# Fitting a nanobody to an acyl-CoA thioesterase

The surface covered by this nanobody centres on a helix bearing acidic and hydrophobic side chains, flanked by an aromatic patch and by a strand and loop near the N-terminus. It belongs to a YbgC/FadM family acyl-CoA thioesterase from Actinomycetota.

Target sequence: MAPLRWTFRVRYHECDPQGIVFNAHYVTYFDMTVAEMMREAFPEGGYFGMIETHGVDFVVAELNVRFLASARYDDELELAAEITAVGTTSMQIKVTASRAGELLAEGALRYVWVDAKTWKKTPIPETVLAALEPFRGA

Starting nanobody: EVKLVESGGGLVQPGGSLRLSCAASGSISSLYSIGWYRQTPGKQRDLVADISMFGLKVYGDSVKGRFTISRDNTKNTVYLQMNSLKPEDTAVYYCYGFGKGQEEYWGQGTQVTVSS

In silico complex, binder last:
């Protein structure tokens, strides 16, 4: 399965006076991309539909970002996300941001799965794993 | 179709604290992110703090360690706790939300003034 791909256009307020995107915004771009993956994996309500149906949630436990080149105001960014590892209660996702084929930034996010009511770590349900399988990378 | 309304601004002495609230007319859980920007006259709006759909928090460099963003989905409200306020924090603070249709939502702003 190909990675989840998603595009959006850089907004003015995301940028410094020279029109360069502040590094902090790449983190939110990565989260938006994971939200889109959840929308595709769980067509009835996306991320929140998953919580309602399966009684599980996930939280970011670790985030690493490499900044390789600058995005600018009005750039159309291509974001790509794939699941790179799945444990019993954990999941790792790699996200990249590109502009016209040029890699600008890459992130590695580690998530921990929890029971939606108790917030204790919980195994990823088999049905959830099946829904996410198309997004696993090579 | 989301409206954002800020409250909690005001005048405070240096070293003091304020808590800003941003109440939404629609569900904030439907936004990719919601947060705060601030603006002084003649300057761009600067990121103060942002919280994503998944609870990831991001802060501007000048406020790290002093400000805390939080979200209460049941009250449809985002909070900014501002501690150890400095005169340089004086600005209009805007609530900002970014929706799944790539729609931008801005509040009207609330003034924070830090002075003796």
């Amino acid at each position: 399965m190909a990675p989840l791909r998603w595009t959006f256009r850089v907004r003015y307020h995301e940028c410094d006076p020279q029109g360069i995107v502040f590094n902090a915004h790449y983190v939110t771009y990565f989260d938006m991309t994971v939200a889109e993956m959840m929308r595709e994996a769980f067509p009835e309500g996306g991320y929140f539909g998953m919580i309602e149906t399966h009684g599980v949630d996930f939280v970011v436990a670790e985030l690493n970002v490499r900044f390789l080149a600058s995005a600018r105001y009005d750039d159309e960014l291509e974001l790509a996300a794939e699941i790179t590892a799945v444990g019993t209660t954990s999941m790792q996702i790699k996200v990249t941001a590109s502009r016209a084929g040029e890699l600008l930034a890459e992130g590695a996010l580690r998530y921990v799965w929890v029971d939606a009511k108790t917030w204790k770590k919980t195994p990823i349900p088999e049905t959830v794993l099946a829904a996410l399988e198309p997004f696993r990378g090579a | 179709e989301v409206k954002l309304v800020e409250s909690g601004g005001g005048l405070v002495q240096p070293g003091g604290s304020l808590r800003l609230s941003c109440a939404a007319s629609g569900s904030i859980s439907s936004l990719y992110s919601i947060g705060w920007y601030r603006q002084t006259p003649g300057k761009q709006r600067d990121l103060v703090a942002d919280i994503s759909m998944f609870g990831l928090k991001v802060y501007g460099d000048s406020v790290k360690g002093r400000f805390t963003i939080s979200r209460d989905n049941t009250k449809n409200t985002v909070y900014l706790q501002m501690n150890s306020l400095k005169p340089e924090d004086t600005a209009v603070y805007y609530c900002y939300g970014f929706g799944k249709g790539q729609e931008e939502y801005w509040g009207q702003g609330t003034q924070v003034t830090v002075s003796s």

Numbering is sequential along each chain and follows no antibody scheme. Every structure here is computed, and every binding outcome is inferred from those structures without measurement. Each variant is built on, and compared with, the best design so far, called the incumbent.

## Leucine 56 to tyrosine, glutamine 102 to aspartate

The binder's Leu56, in CDR2, rests against target Val27, Asp31 and Val60. Its Gln102, in CDR3, touches target Phe8 and hydrogen-bonds to Thr7 and Arg11.

In predicted binding, the pair is a long step backward. No reliable complex emerges, so crowding by tyrosine and aspartate's shorter reach both remain possible causes.

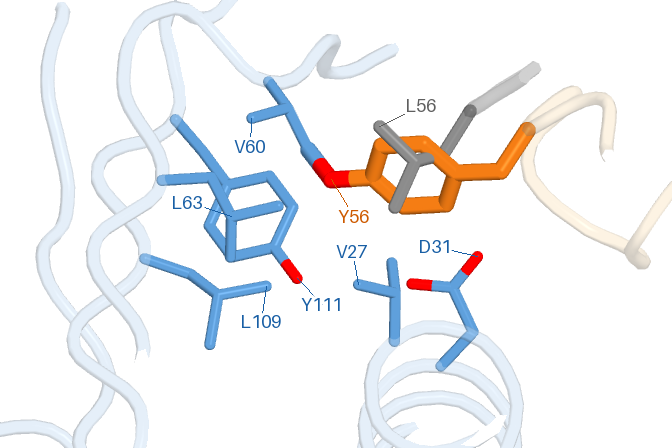
Leucine 56 to tyrosine near target Val27, Asp31 and Val60, with the old side chain gray, the new one orange and target residues blue. Here and below, any dashes link polar atoms that lie close in one sampled model; the text goes by what most predictions agree on, which may be fewer bonds.

## Phenylalanine 54 to methionine, phenylalanine 98 to glycine

In CDR2, Phe54 sits among target Asp31, Val34, Ala35, Tyr47 and Phe58. In CDR3, Phe98 contacts target Arg11 and Met32.

The variant yields parity in predicted affinity, and the incumbent stays. Met54 keeps the same neighbours, while Gly98 only grazes Arg11. A new salt bridge from binder Lys100 to target Glu36 may offset lost contacts.

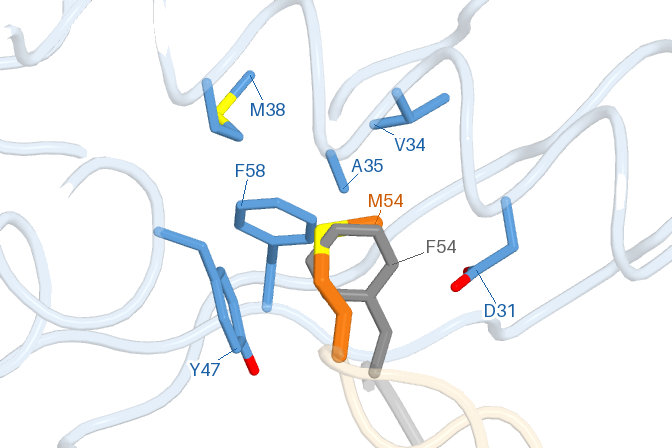
Phenylalanine 54 to methionine among target Val34, Ala35, Tyr47 and Phe58.

## Serine 29 to lysine

Ser29, in CDR1, lies against target Phe48.

The computed verdict is an improvement, and this variant becomes the incumbent. Lys29 touches the same ring. Its longer chain may cover it better, though no new contact explains the gain.

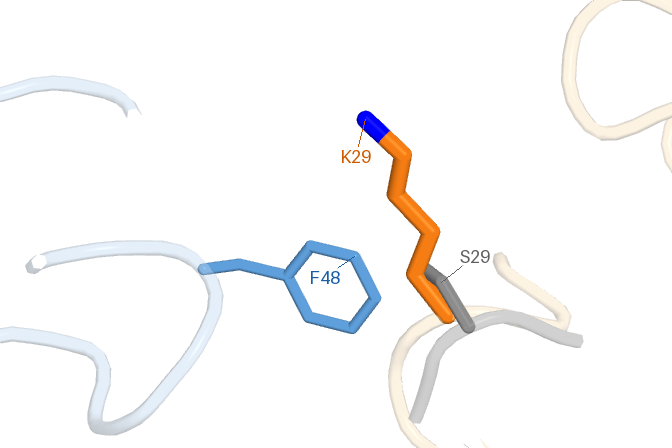
Serine 29 to lysine beside target Phe48.

## Tyrosine 32 to leucine

In CDR1, Tyr32 lies across target Met32, Ala35 and Glu36, hydrogen-bonding to the glutamate.

This variant is predicted to associate far less readily than the incumbent, and it finds no dependable placement. Leucine lacks both ring and hydroxyl, and either loss could matter.

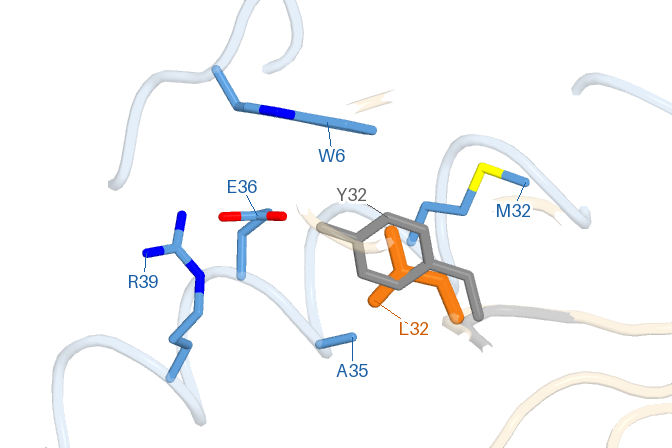
Tyrosine 32 to leucine near target Met32, Ala35 and Glu36.

## Serine 52 to aspartate, glutamate 104 to serine

Ser52, in CDR2, hydrogen-bonds to target Asp31, while Glu104, in CDR3, leans on target Arg11.

It would seem that these mutations leave predicted affinity much lower, with no convincing complex. One likely sets two carboxylates together and the other removes a charge complementary to arginine, but their effects cannot be separated.

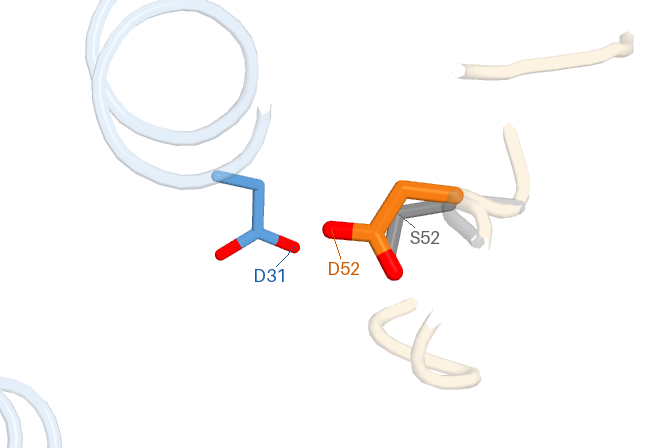
Serine 52 to aspartate beside target Asp31, overlaid on the earlier design's pose.

## Tyrosine 32 to phenylalanine

This mutation removes only the hydroxyl through which binder Tyr32 bonds to target Glu36.

For modelled binding, it is a large step backward. Phe32 still contacts target Met32, Ala35 and Glu36, as well as Trp6, but the hydrogen bond is gone. Packing alone is apparently insufficient here.

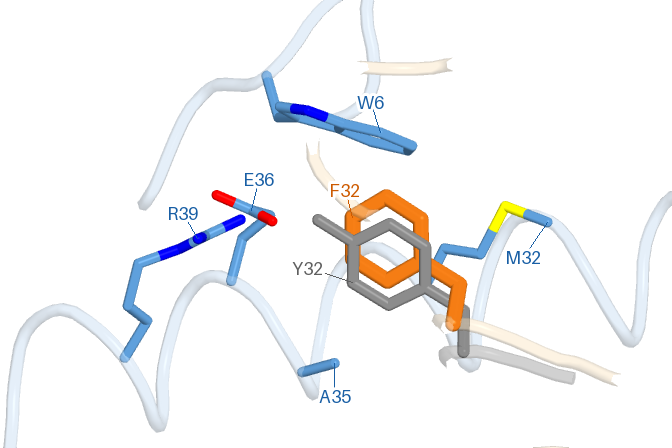
Tyrosine 32 to phenylalanine near target Trp6, Met32 and Glu36.

## Serine 33 to tryptophan, phenylalanine 54 to glycine

Ser33, in CDR1, just brushes target Thr28. Phe54 occupies the site lined by target Val34, Ala35, Tyr47 and Phe58.

The variant brings a large loss of predicted affinity, and its position on the target is uncertain. Tryptophan may be too bulky, glycine may leave a cavity, or both.

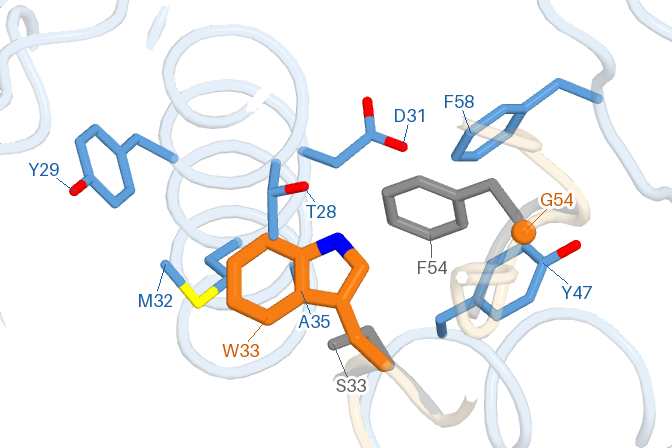
Serine 33 to tryptophan and phenylalanine 54 to glycine near target Thr28, Asp31 and Tyr47, overlaid on the earlier design's pose.

## Tyrosine 32 to asparagine

A small amide replaces the binder side chain that spans target Met32, Ala35 and Glu36.

The computed result is a setback, though milder than with leucine or phenylalanine. Asn32 retains Met32 and hydrogen-bonds to target Arg39. A polar link seems valuable here, and only tyrosine, of those tried, combines it with broad packing.

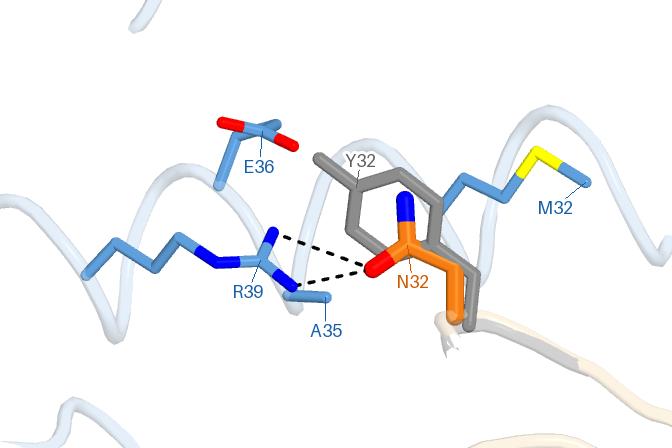
Tyrosine 32 to asparagine near target Met32, Glu36 and Arg39.

## Glutamate 104 to proline

The binder's Glu104 rests against the positively charged target Arg11.

This variant is expected to associate less readily than the incumbent. Pro104 makes no lasting contact, and binder Gln102 loses target Thr7 and Phe8. Proline probably distorts the loop as well as removing the charge.

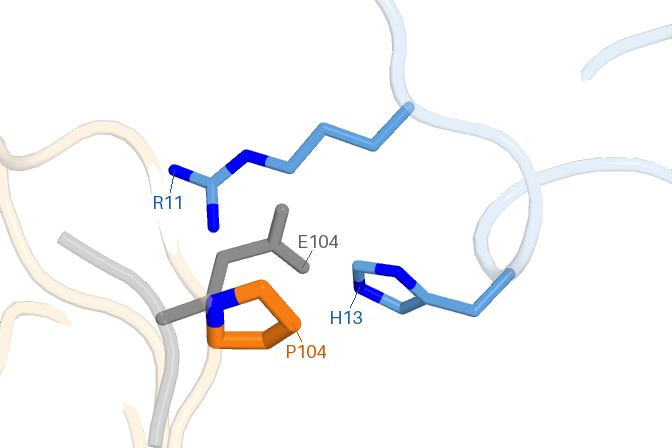
Glutamate 104 to proline near target Arg11 and His13.

## Phenylalanine 54 to leucine, glycine 55 to asparagine

Phe54 contacts target Asp31, Val34, Ala35, Tyr47 and Phe58, while its CDR2 neighbour Gly55 has no steady partner.

Together these appear to leave predicted affinity higher, and both enter the incumbent. Leu54 keeps all those neighbours, suggesting that the site needs no aromatic ring, and Asn55 grazes Tyr47. The contacts do not reveal which mutation helps.

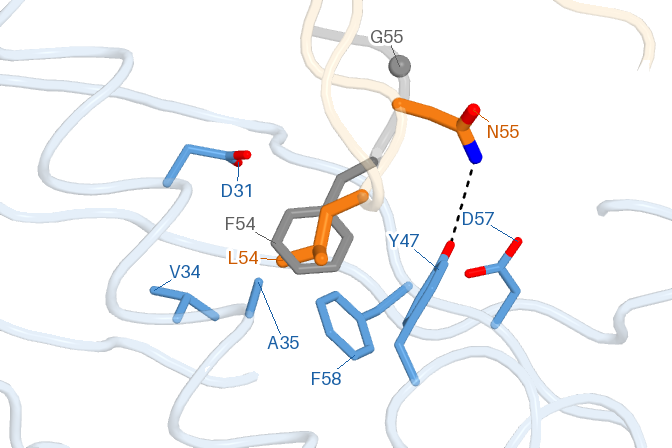
Phenylalanine 54 to leucine and glycine 55 to asparagine near target Val34, Tyr47 and Phe58.

## Tyrosine 96 to leucine, phenylalanine 98 to leucine

In CDR3, Tyr96 hydrogen-bonds to target Arg11 and His13, and Phe98 touches Arg11 and Met32.

In predicted binding, this is neither a gain nor a loss, so the incumbent stands. Leu96 touches His13 without hydrogen bonding, and Leu98 keeps only Arg11. New contacts, including binder Glu104 against His13, may compensate.

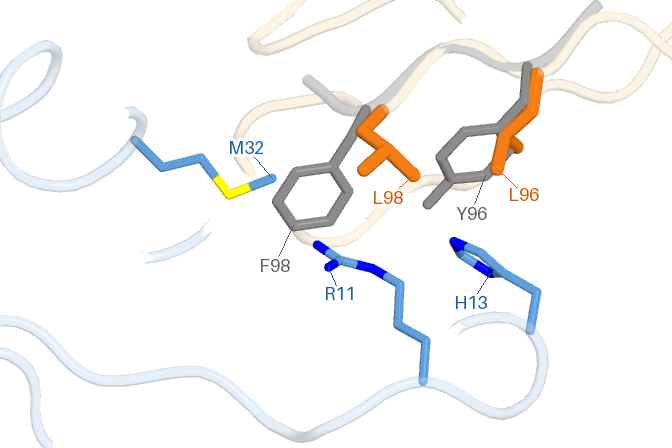
Tyrosine 96 to leucine and phenylalanine 98 to leucine near target Arg11, His13 and Met32.

## Leucine 56 to threonine

The binder's Leu56 now contacts target Val27 and Asp31.

The variant reaches parity in predicted affinity and is not kept. Thr56 gives up Val27 but hydrogen-bonds to Asp31, plausibly an even trade.

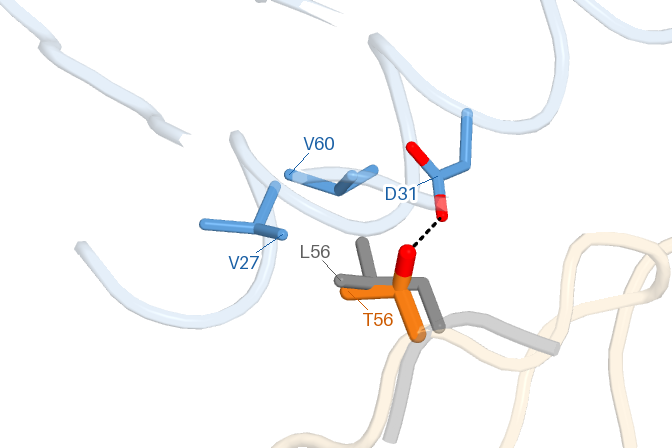
Leucine 56 to threonine near target Val27, Asp31 and Val60.

## Tyrosine 96 to leucine, phenylalanine 98 to tryptophan

The incumbent retains Tyr96, bonded to target Arg11 and His13, and Phe98, against Arg11 and Met32.

The modelled outcome is a setback. Leu96 again touches His13, while Trp98 adds target Phe8, Glu14 and Tyr29. Because the double-leucine variant held level, tryptophan is the likely cause, perhaps through crowding. More contacts need not mean a better fit.

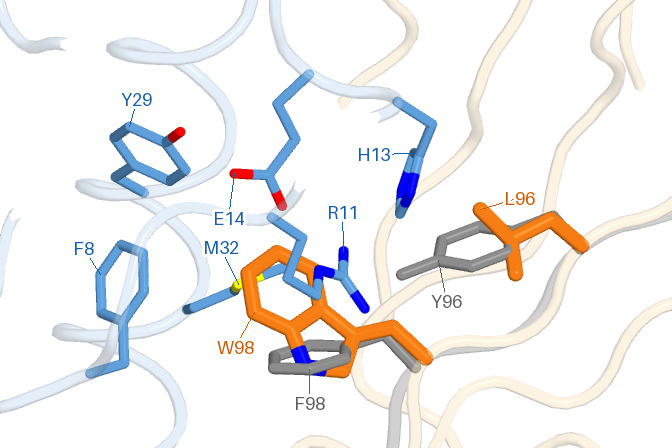
Tyrosine 96 to leucine and phenylalanine 98 to tryptophan near target Phe8, Arg11, His13 and Tyr29.

## Serine 33 to threonine, serine 52 to threonine

The binder's Ser33 skims target Met32, and its Ser52 hydrogen-bonds to target Asp31.

This variant is predicted to associate more readily and becomes the incumbent. Thr33 settles against Met32, and Thr52 adds packing on Asp31 while preserving the hydrogen bond. The extra methyl groups may fill small gaps, although neither is tested alone.

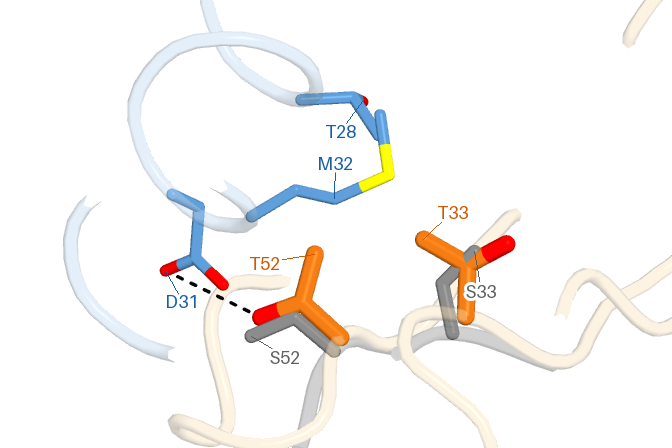
Serine 33 to threonine and serine 52 to threonine near target Thr28, Asp31 and Met32.

## Leucine 56 to threonine, valine 58 to isoleucine

In CDR2, Leu56 meets target Val27 and Asp31, and Val58 meets Ala24.

The pair seems to leave predicted affinity where it was, and the incumbent remains. Thr56 again bonds to Asp31 while Ile58 takes over Val27, apparently redistributing contacts without net benefit.

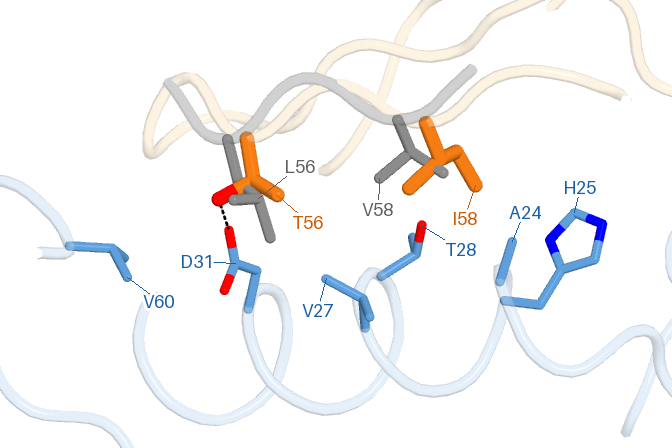
Leucine 56 to threonine and valine 58 to isoleucine near target Ala24, Val27 and Asp31.

## Methionine 53 to isoleucine, valine 58 to isoleucine

Met53, in CDR2, reaches target Ala35, Tyr47 and Phe48, while Val58 touches Ala24.

Computed binding neither advances nor retreats, and neither mutation is kept. Ile53 retains only Phe48, and Ile58 shifts to target Val27 and Thr28. A new hydrogen bond from the backbone of binder Leu54 to target Asp31 may balance the losses.

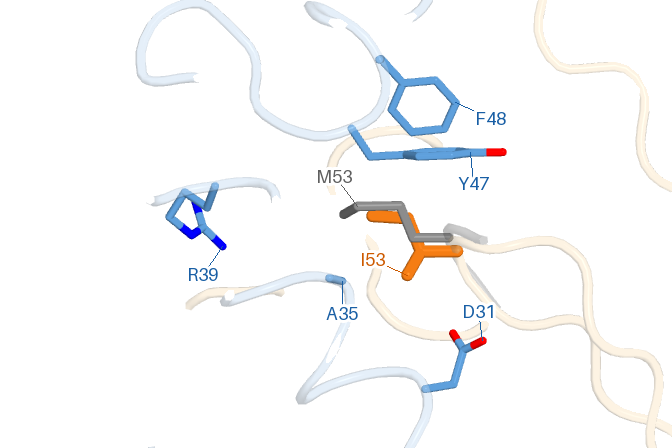
Methionine 53 to isoleucine near target Ala35, Tyr47 and Phe48.

## The resulting design and what the target favors

The best design is the double-threonine variant, carrying Lys29, Thr33, Thr52, Leu54 and Asn55. Its interface is confidently modelled, and its predicted binding is far better than the starting nanobody's.

Final nanobody: EVKLVESGGGLVQPGGSLRLSCAASGSIKSLYTIGWYRQTPGKQRDLVADITMLNLKVYGDSVKGRFTISRDNTKNTVYLQMNSLKPEDTAVYYCYGFGKGQEEYWGQGTQVTVSS

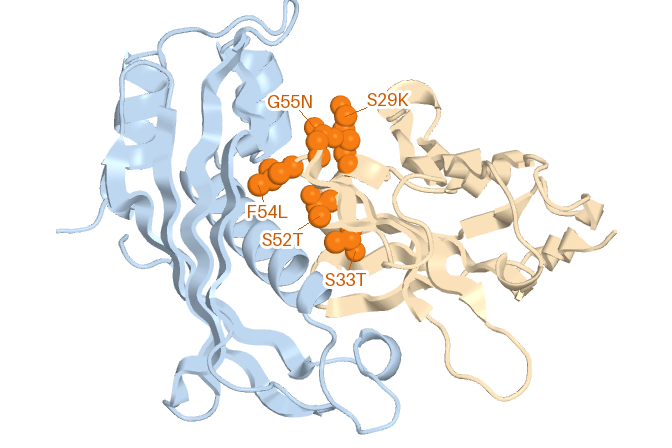
The whole final complex, with the target pale blue, the binder pale orange and side chains that differ from the start as orange spheres.

The predictions favor a binder that offers hydroxyls to the helix's acids and hydrophobic side chains to the surfaces beside them. Binder position 32 needs tyrosine to cover target Met32 and bond to Glu36. Position 52 suits a small hydroxyl facing target Asp31, with threonines at 33 and 52 favored as a pair. Position 54 suits a hydrophobic residue against target Val34, Tyr47 and Phe58, preferably leucine accompanied by Asn55. Lysine is favored at 29, beside target Phe48, and glutamate at 104, where it forms a salt bridge with target Arg11.

Binder positions 53, 56, 58, 96 and 98 accept some substitutions without predicted gain. The models argue against replacing Tyr32, putting proline at 104 or enlarging 98 to tryptophan. Aspartate at 52 or 102, tryptophan at 33, glycine at 54, tyrosine at 56 and serine at 104 also warrant caution, though each is tested only alongside another mutation.